# Side-chain requirements of a minibinder against Hcp

The binder covers a surface of Hcp, the needle protein of the type VI secretion system, that comprises an exposed β-strand edge, an adjoining hydrophobic patch bordered by lysines, and the N-terminus. All structures and outcomes described here are computational predictions, and none has been checked by experiment.

Target sequence: MAFKALLEIEGNEYQVLFSKVDMTRHVDGKGAVSSEVKGGRVNVKVKSTDNTTIIEQAVNSQHKPVSGKIKYFKADSEQVMKELAFENAFIVFFSEVLDALAETPMTTEITFSAEKITLGNATLDNNWAKV

Starting design, a 74-residue minibinder: GELREVDMTEEDLNDLFLAGVLTFEVPKEVKDKNGNEYGIMKYILYDPETGKTYTYFYVYLADTDEEYVFVREN

Folding the sequences together gives this model.
């Protein structure tokens, strides 16, 4: 596996099988795009676990937003290659799917509608990886 | 659009992302015919000067530690 990705949310960690982020950006009066992304959608598919915390959050409160992050790693690296953070998000779609013929039979797809999304490299400034 | 290789790095794509990314996607891992695994990161960018969108692929070959960037006009 060339990349690994982990979703961290509410003190839990989930293996990410794919992710897609759609972002809203502001354009200033001169047509230049702002570097800060104001909001958007985060769609992830994770390997299902027996931890029901995300399901409970989706069911129990539409008024309690969550924040989280997705960390991306190159294979066999402990260094975070890229980090995507989302803040004050609501779960707007949740689906758990069993495909008994799939390599990962049980998966959960989640869509977050986030007030703020940022993407950036979180590490490497004191790392020999630049050699 | 036709896919072509460009001389860019992941850092160059991050700079473009900060400037104008519409979509960032990490699809499922892909294997070639020989079983070599590839990592792919996909960026969809809007260029206001042309009014067009472009898809960039950052491709990482874990077995050889090689990296490539490809682009197509959508």
């Amino acid at each position: 596996m060339a990349f690994k990705a982990l979703l961290e949310i509410e003190g839990n960690e989930y293996q990410v099988l794919f992710s897609k982020v759609d972002m809203t950006r502001h354009v200033d009066g001169k047509g230049a795009v702002s570097s800060e992304v104001k909001g958007g959608r985060v769609n992830v598919k994770v390997k299902s676990t027996d931890n029901t915390t995300i399901i409970e959050q989706a069911v129990n409160s539409q008024h309690k937003p969550v924040s989280g992050k997705i960390k991306y790693f190159k294979a066999d690296s402990e260094q975070v290659m890229k980090e995507l953070a989302f803040e004050n998000a609501f779960i707007v779609f949740f689906s758990e799917v069993l495909d008994a013929l799939a390599e990962t039979p049980m998966t959960t797809e989640i869509t977050f509608s986030a007030e703020k999304i940022t993407l950036g490299n979180a590490t490497l400034d004191n790392n020999w990886a630049k050699v | 659009g036709e896919l072509r290789e460009v001389d860019m790095t992941e850092e160059d794509l991050n700079d473009l992302f900060l400037a104008g990314v519409l979509t960032f996607e990490v699809p499922k891992e892909v294997k070639d015919k020989n079983g070599n695994e590839y990592g792919i990161m996909k960026y969809i960018l809007y260029d206001p000067e042309t009014g067009k969108t472009y898809t960039y692929f950052y491709v990482y070959l874990a077995d050889t530690d090689e990296e490539y960037v490809f682009v197509r006009e959508n």

Target residues are marked as Hcp's throughout; all others belong to the binder. In the first strand, L22, F24 and V26 pair through their backbones with Hcp M23, V21 and S19. M41, Y58 and Y60 gather around Hcp F3, while E10, N14 and Y43 make polar contacts with Hcp K82. Each variant is built on the running best, initially the starting design, and compared with it.

## The loops facing Hcp's N-terminus

The E37→L/A62→V mutant is classified as strongly affinity-reducing in the prediction. E37 hydrogen-bonds to the backbone of Hcp M1, which a leucine side chain cannot do, and A62 rests against Hcp A2, where valine may be too bulky. The variant has no reliable pose, so both explanations are tentative.

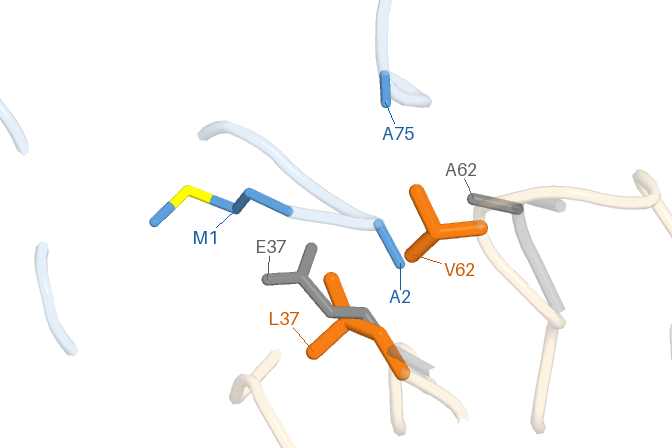
A62→V and E37→L near Hcp M1, A2 and A75, overlaid on the earlier pose, with old side chains gray, new ones orange and target residues blue. Only one of the repeated predictions is pictured each time, with dashes for its possible hydrogen bonds; only those that persist from model to model count as bonds in the text.

Predicted binding under V26→I/Y60→V is severely impaired. V26 lies in the paired strand against Hcp Y72, and Y60, in the third strand, covers Hcp F3 and K74. One mutation adds bulk and the other removes it, but without a dependable model of the complex their effects cannot be separated.

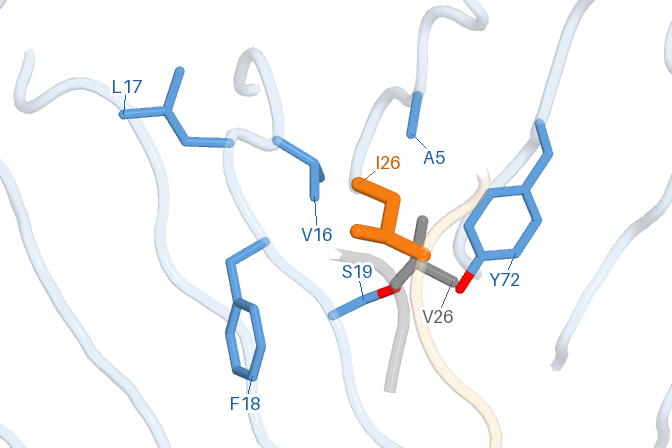
V26→I among Hcp A5, L17, F18, S19 and Y72.

E29→N/Y60→Q gives a worse predicted binder. The loop residue E29 lies against Hcp M1 and A2 and hydrogen-bonds to the backbone of Hcp A2 and F3. Asparagine has a shorter reach, and glutamine removes the ring at position 60, although where either settles is uncertain.

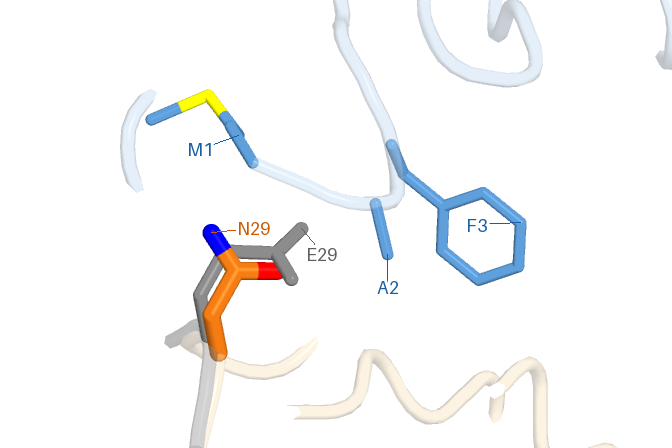
E29→N beside Hcp M1, A2 and F3, overlaid on the earlier pose.

The L18→F/E29→M mutant is computed to be strongly affinity-reducing. L18, on the helix, only grazes Hcp R25, S34, S35 and L119, and a rigid ring may fit poorly there. Methionine also gives up the hydrogen-bonding carboxylate of E29. No trustworthy pose emerges to distinguish these possibilities.

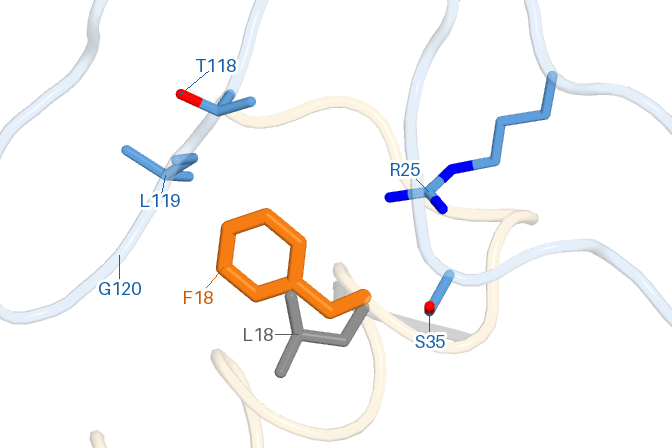
L18→F near Hcp R25, S35 and L119, overlaid on the earlier pose.

Modelled binding under K28→M/E29→G is improved. Whereas K28 merely brushes Hcp L17 and F18, M28 nestles among Hcp F3, A5, L17 and Y72 and adds a backbone hydrogen bond to Hcp L17, extending the strand pairing. G29 surrenders nearly all the glutamate's contacts, while E37 gains packing against Hcp M1. Methionine plausibly suits this nonpolar hollow better than lysine, and glycine may help the loop deliver it. The variant becomes the running best.

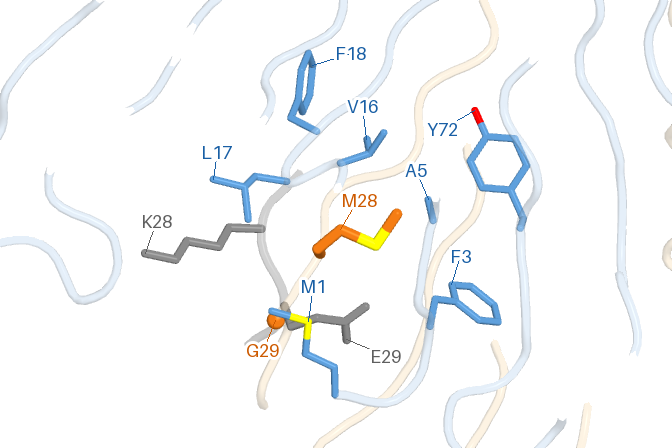
K28→M and E29→G with Hcp M1, F3, A5, L17, F18 and Y72.

## The paired strand and the neighbouring helix

E25→D/E37→I/E67→D yields a much worse predicted binder. E25 lies along Hcp F18 and K20, E37 holds Hcp M1, and E67, in the fourth strand, forms a salt bridge with Hcp K74. Aspartate keeps the charge but may fall short of the lysines, and isoleucine has no polar group. The complex is too uncertain to confirm either idea.

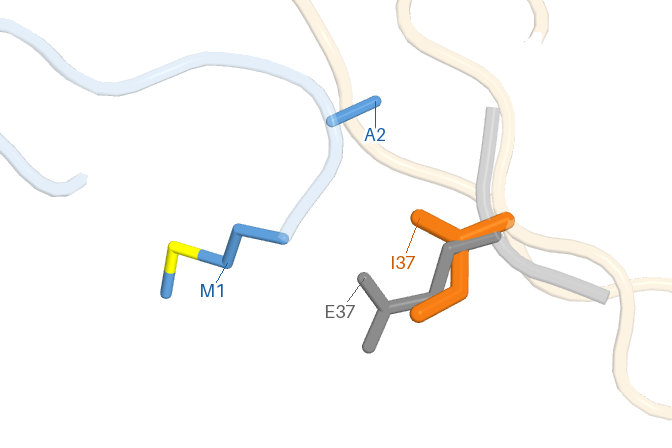
E37→I beside Hcp M1 and A2, overlaid on the earlier pose.

The E10→L/F24→L/Y60→V mutant is predicted to be affinity-reducing. On the helix, L10 still touches Hcp K82 but loses the salt bridge, and neither it nor Y58 now packs against Hcp M81. L24 keeps its backbone pairing without the ring's contacts to Hcp Y72, K82, L84 and L119, and V60 retains Hcp F3 but releases Hcp K74. The lost charge pair is a plausible cause, though it is not isolated.

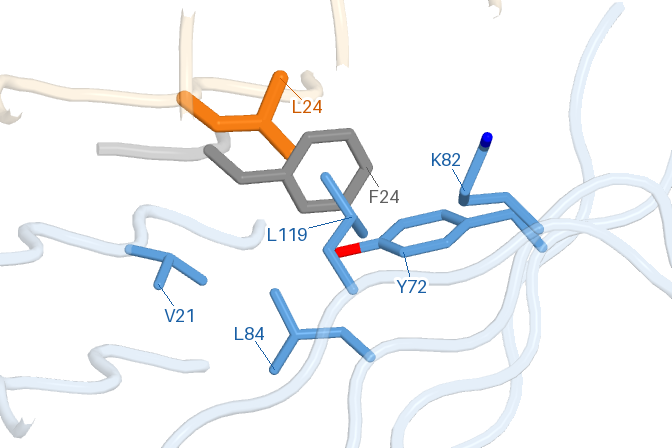
F24→L among Hcp V21, Y72, K82, L84 and L119.

Binding under E25→Y/G39→M is expected to be greatly impaired. Tyrosine removes a negative charge beside Hcp K20, and methionine introduces a long side chain where G39, in the second strand, just reaches Hcp F3. Poorer charge matching or crowding could be responsible, but the variant cannot be placed reliably.

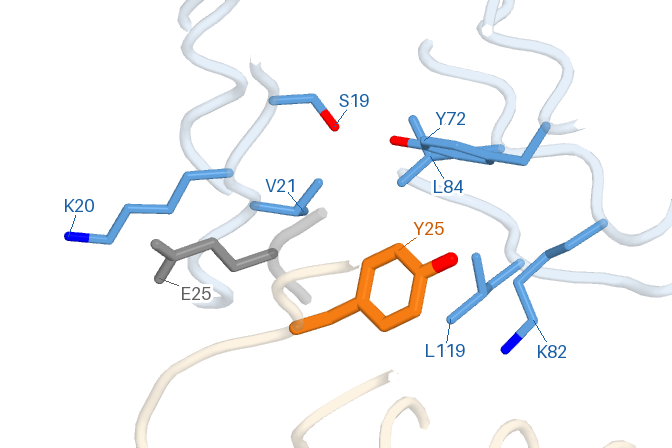
E25→Y with Hcp S19, K20, V21 and Y72.

F17→D/Y60→Q brings essentially no change in predicted binding. F17 reaches from the helix to Hcp M23 and L119, whereas D17 makes no lasting contact. Q60 keeps Hcp F3 but not Hcp K74; M28 also loses Hcp Y72, and M41 and Y58 lose Hcp F3. The contacts do not explain why these losses cost so little. Neither mutation is carried forward.

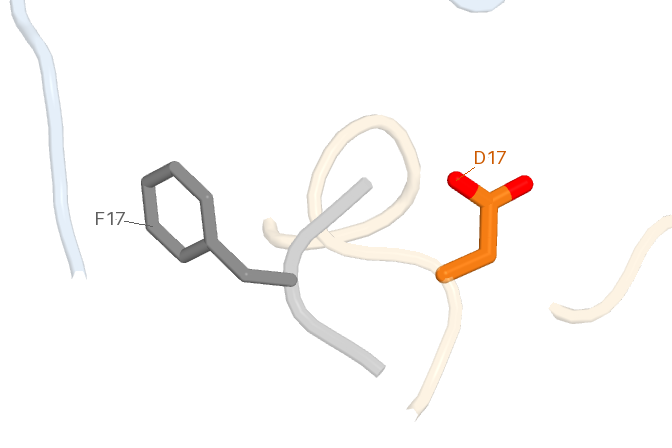
F17→D, with the old binder overlaid on the new pose and no Hcp residue near enough to be drawn.

The F17→I/Y43→R mutant is modelled as strongly affinity-reducing. Y43, in the second strand, hydrogen-bonds to Hcp K82, so arginine would set one positive charge beside another. Since the previous variant tolerates losing the F17 ring, repulsion is the likelier explanation, although no credible pose is available and isoleucine may carry its own cost.

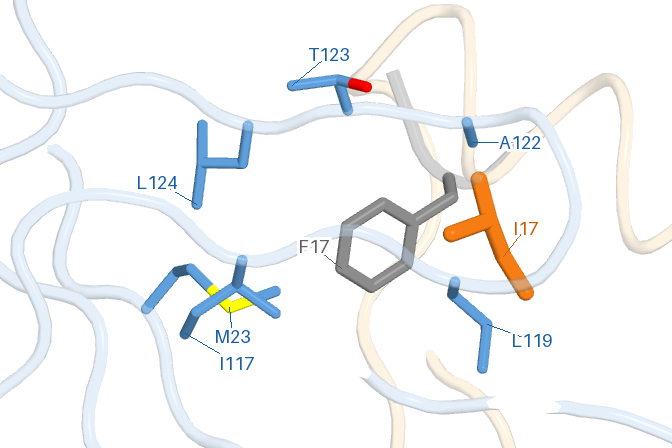
F17→I near Hcp M23, I117 and L119, overlaid on the earlier pose.

Computed binding under F24→E/E37→M is severely impaired. Glutamate would bring a charge into the largely nonpolar site that F24 occupies beside Hcp Y72, L84 and L119, where shedding water is probably costly. Methionine also removes the carboxylate that bonds to Hcp M1. The new arrangement remains unresolved.

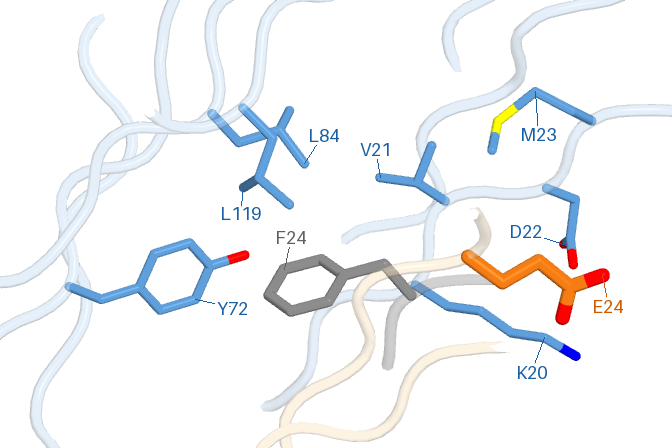
F24→E among Hcp V21, M23, Y72, L84 and L119, overlaid on the earlier pose.

## The surface around Hcp F3 and L17

E25→D/Y60→F/E67→Q makes a far worse binder in the prediction. Each mutation is conservative, yet together they shorten the acid beside Hcp K20, remove a hydroxyl from the ring against Hcp F3 and K74, and neutralize the salt-bridge partner of Hcp K74. With no settled pose, weaker pairing with the lysines is only an inference.

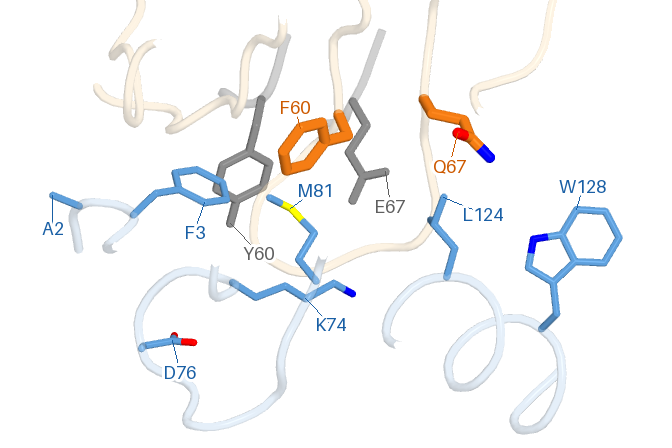
Y60→F and E67→Q with Hcp F3, K74, D76 and M81.

The V21→F/P27→K/M28→I mutant is classified by the modelling as affinity-reducing. F21 turns a marginal contact into packing against Hcp V21 and M23, K27 stays as peripheral as the proline, and Y60 gains Hcp A2. I28 keeps most of methionine's contacts and adds Hcp M1, but no longer reaches Hcp Y72. A shorter, branched side chain may fill the hollow less well, or losing proline may loosen the strand.

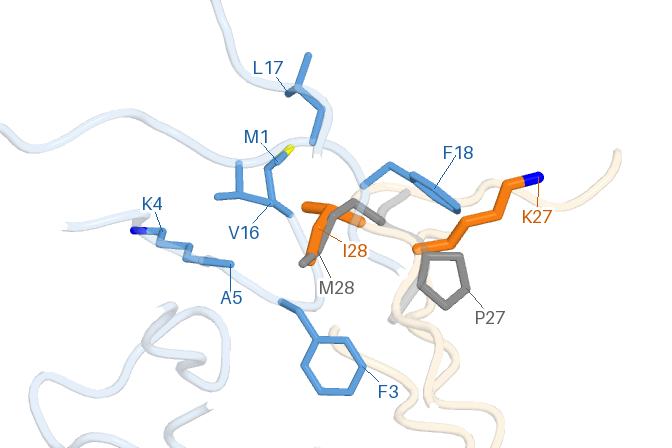
M28→I and P27→K with Hcp M1, F3, A5, L17 and F18.

Predicted binding under F24→L/M28→A/Y46→I is impaired. A28 still holds Hcp L17 but cannot reach Hcp F3, A5 or Y72, and L24 again keeps only its backbone bond. Position 46 trades a glancing contact with Hcp V33 for one with Hcp R25, and N14 gains Hcp L119. Emptying the hollow around position 28 probably contributes to the decline.

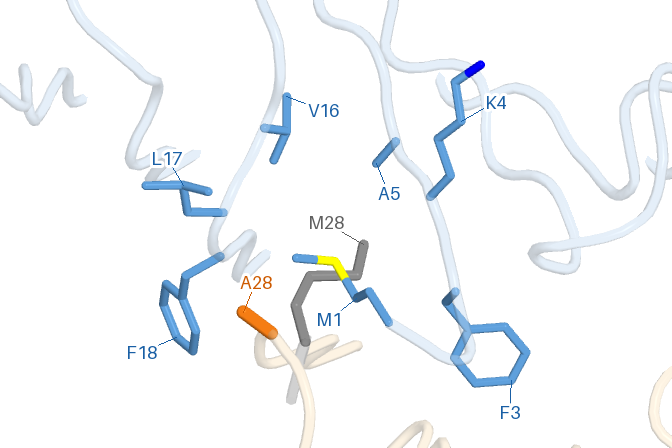
M28→A with Hcp F3, K4, A5 and L17.

## The strand edge and its flanks

D15→A/V21→N/Y60→V produces a better predicted binder. Position 15, on the helix, has no persistent target contact before or after. N21 lightly touches Hcp M23 and R25, as valine does, and also Hcp T24. V60 keeps Hcp F3 without Hcp K74, and E37 stops packing against Hcp M1. An amide may suit this polar end of the strand, but the contacts offer no clear explanation. All three mutations enter the running best.

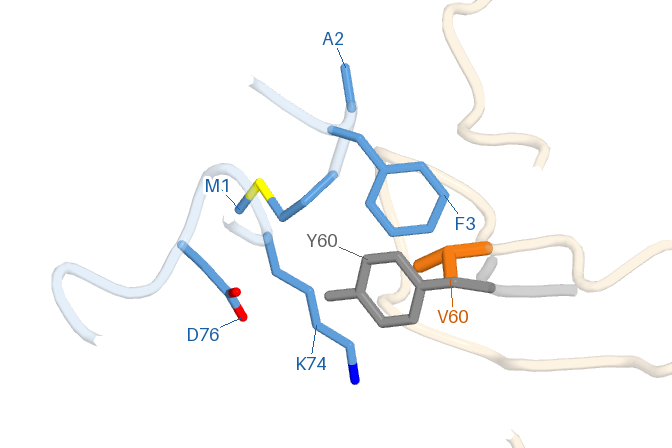
Y60→V with Hcp A2, F3, K74 and D76.

The P27→N/E37→R mutant is computed to be strongly affinity-reducing. N27 packs more closely against Hcp F18 than proline does, and V60 gains Hcp A2, but R37 leaves Hcp A2 and only skims Hcp M1. Meanwhile, M28 loses its backbone bond to Hcp L17, and M41 loses Hcp Y72. Proline's rigidity, the acid at position 37, or both may help hold the intervening loop in place.

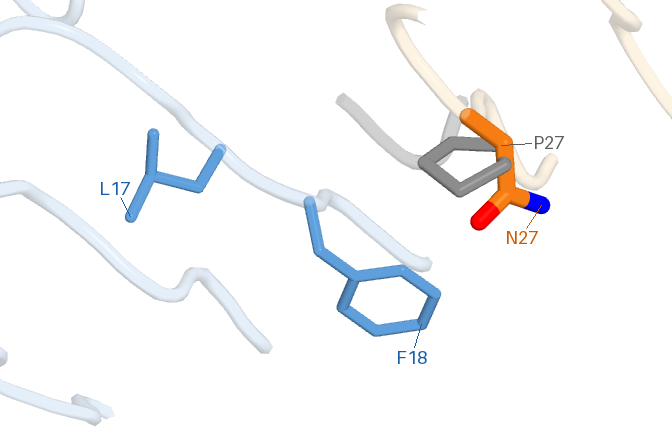
P27→N beside Hcp L17 and F18.

Modelled binding under F24→L/I40→L is improved. L24 preserves the backbone bond to Hcp V21 while giving up the ring's packing against Hcp Y72, K82 and L84. Position 40, in the second strand, remains at the fringe of Hcp F3, and A62 loses Hcp M1. These contacts do not account for the gain, which might arise from packing within the binder. Both mutations are kept, and the contrast with the earlier F24→L variants suggests that the accompanying residues matter.

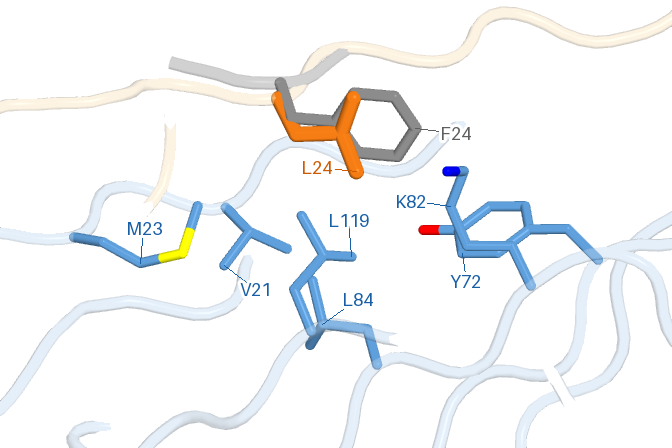
F24→L among Hcp V21, M23, Y72, K82 and L84.

## The interface as a whole

This last variant is the best overall. It carries D15→A/V21→N/F24→L/K28→M/E29→G/I40→L/Y60→V, has a confidently modelled interface, and is predicted to bind far better than the starting design.

Final design: GELREVDMTEEDLNALFLAGNLTLEVPMGVKDKNGNEYGLMKYILYDPETGKTYTYFYVVLADTDEEYVFVREN

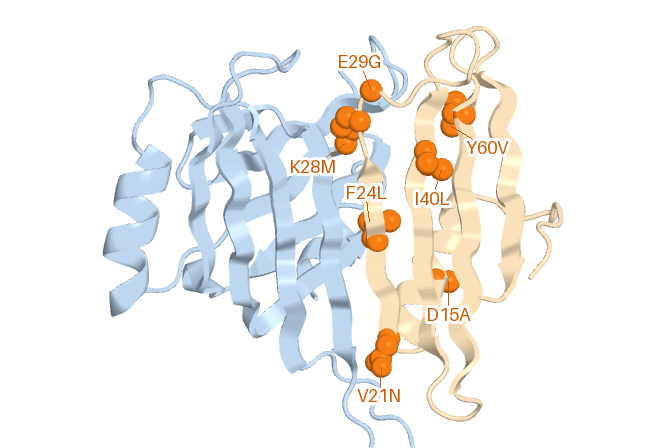
The final complex, with Hcp pale blue, the binder pale orange and the side chains that differ from the start as orange spheres.

The predictions favor a binder that continues Hcp's sheet, with positions 22, 24, 26 and 28 bonding through their backbones to Hcp M23, V21, S19 and L17. Position 28 appears best served by a long, flexible, nonpolar side chain that reaches Hcp F3, A5 and Y72, here methionine between proline and glycine. Position 24 accommodates leucine or phenylalanine. At the strand's other end, N21 in the final model hydrogen-bonds to the backbone of Hcp R25.

Beside the strand, the favored design covers Hcp F3 with M41, Y58 and V60, so position 60 need not be aromatic. It also gives the target's lysines acidic or polar partners: E10, N14 and Y43 for Hcp K82, E67 for Hcp K74, and E25 alongside Hcp K20.

Because every variant combines mutations, the case against any single one is provisional. With that caveat, the predictions argue against a charge at position 24, a shorter side chain at 28, a positive charge at 43, and replacing P27 or the glutamates at 10, 25 and 67. They also favor keeping E37: it is not among the main contacts of the final interface, yet every variant that replaces it is predicted to bind far worse.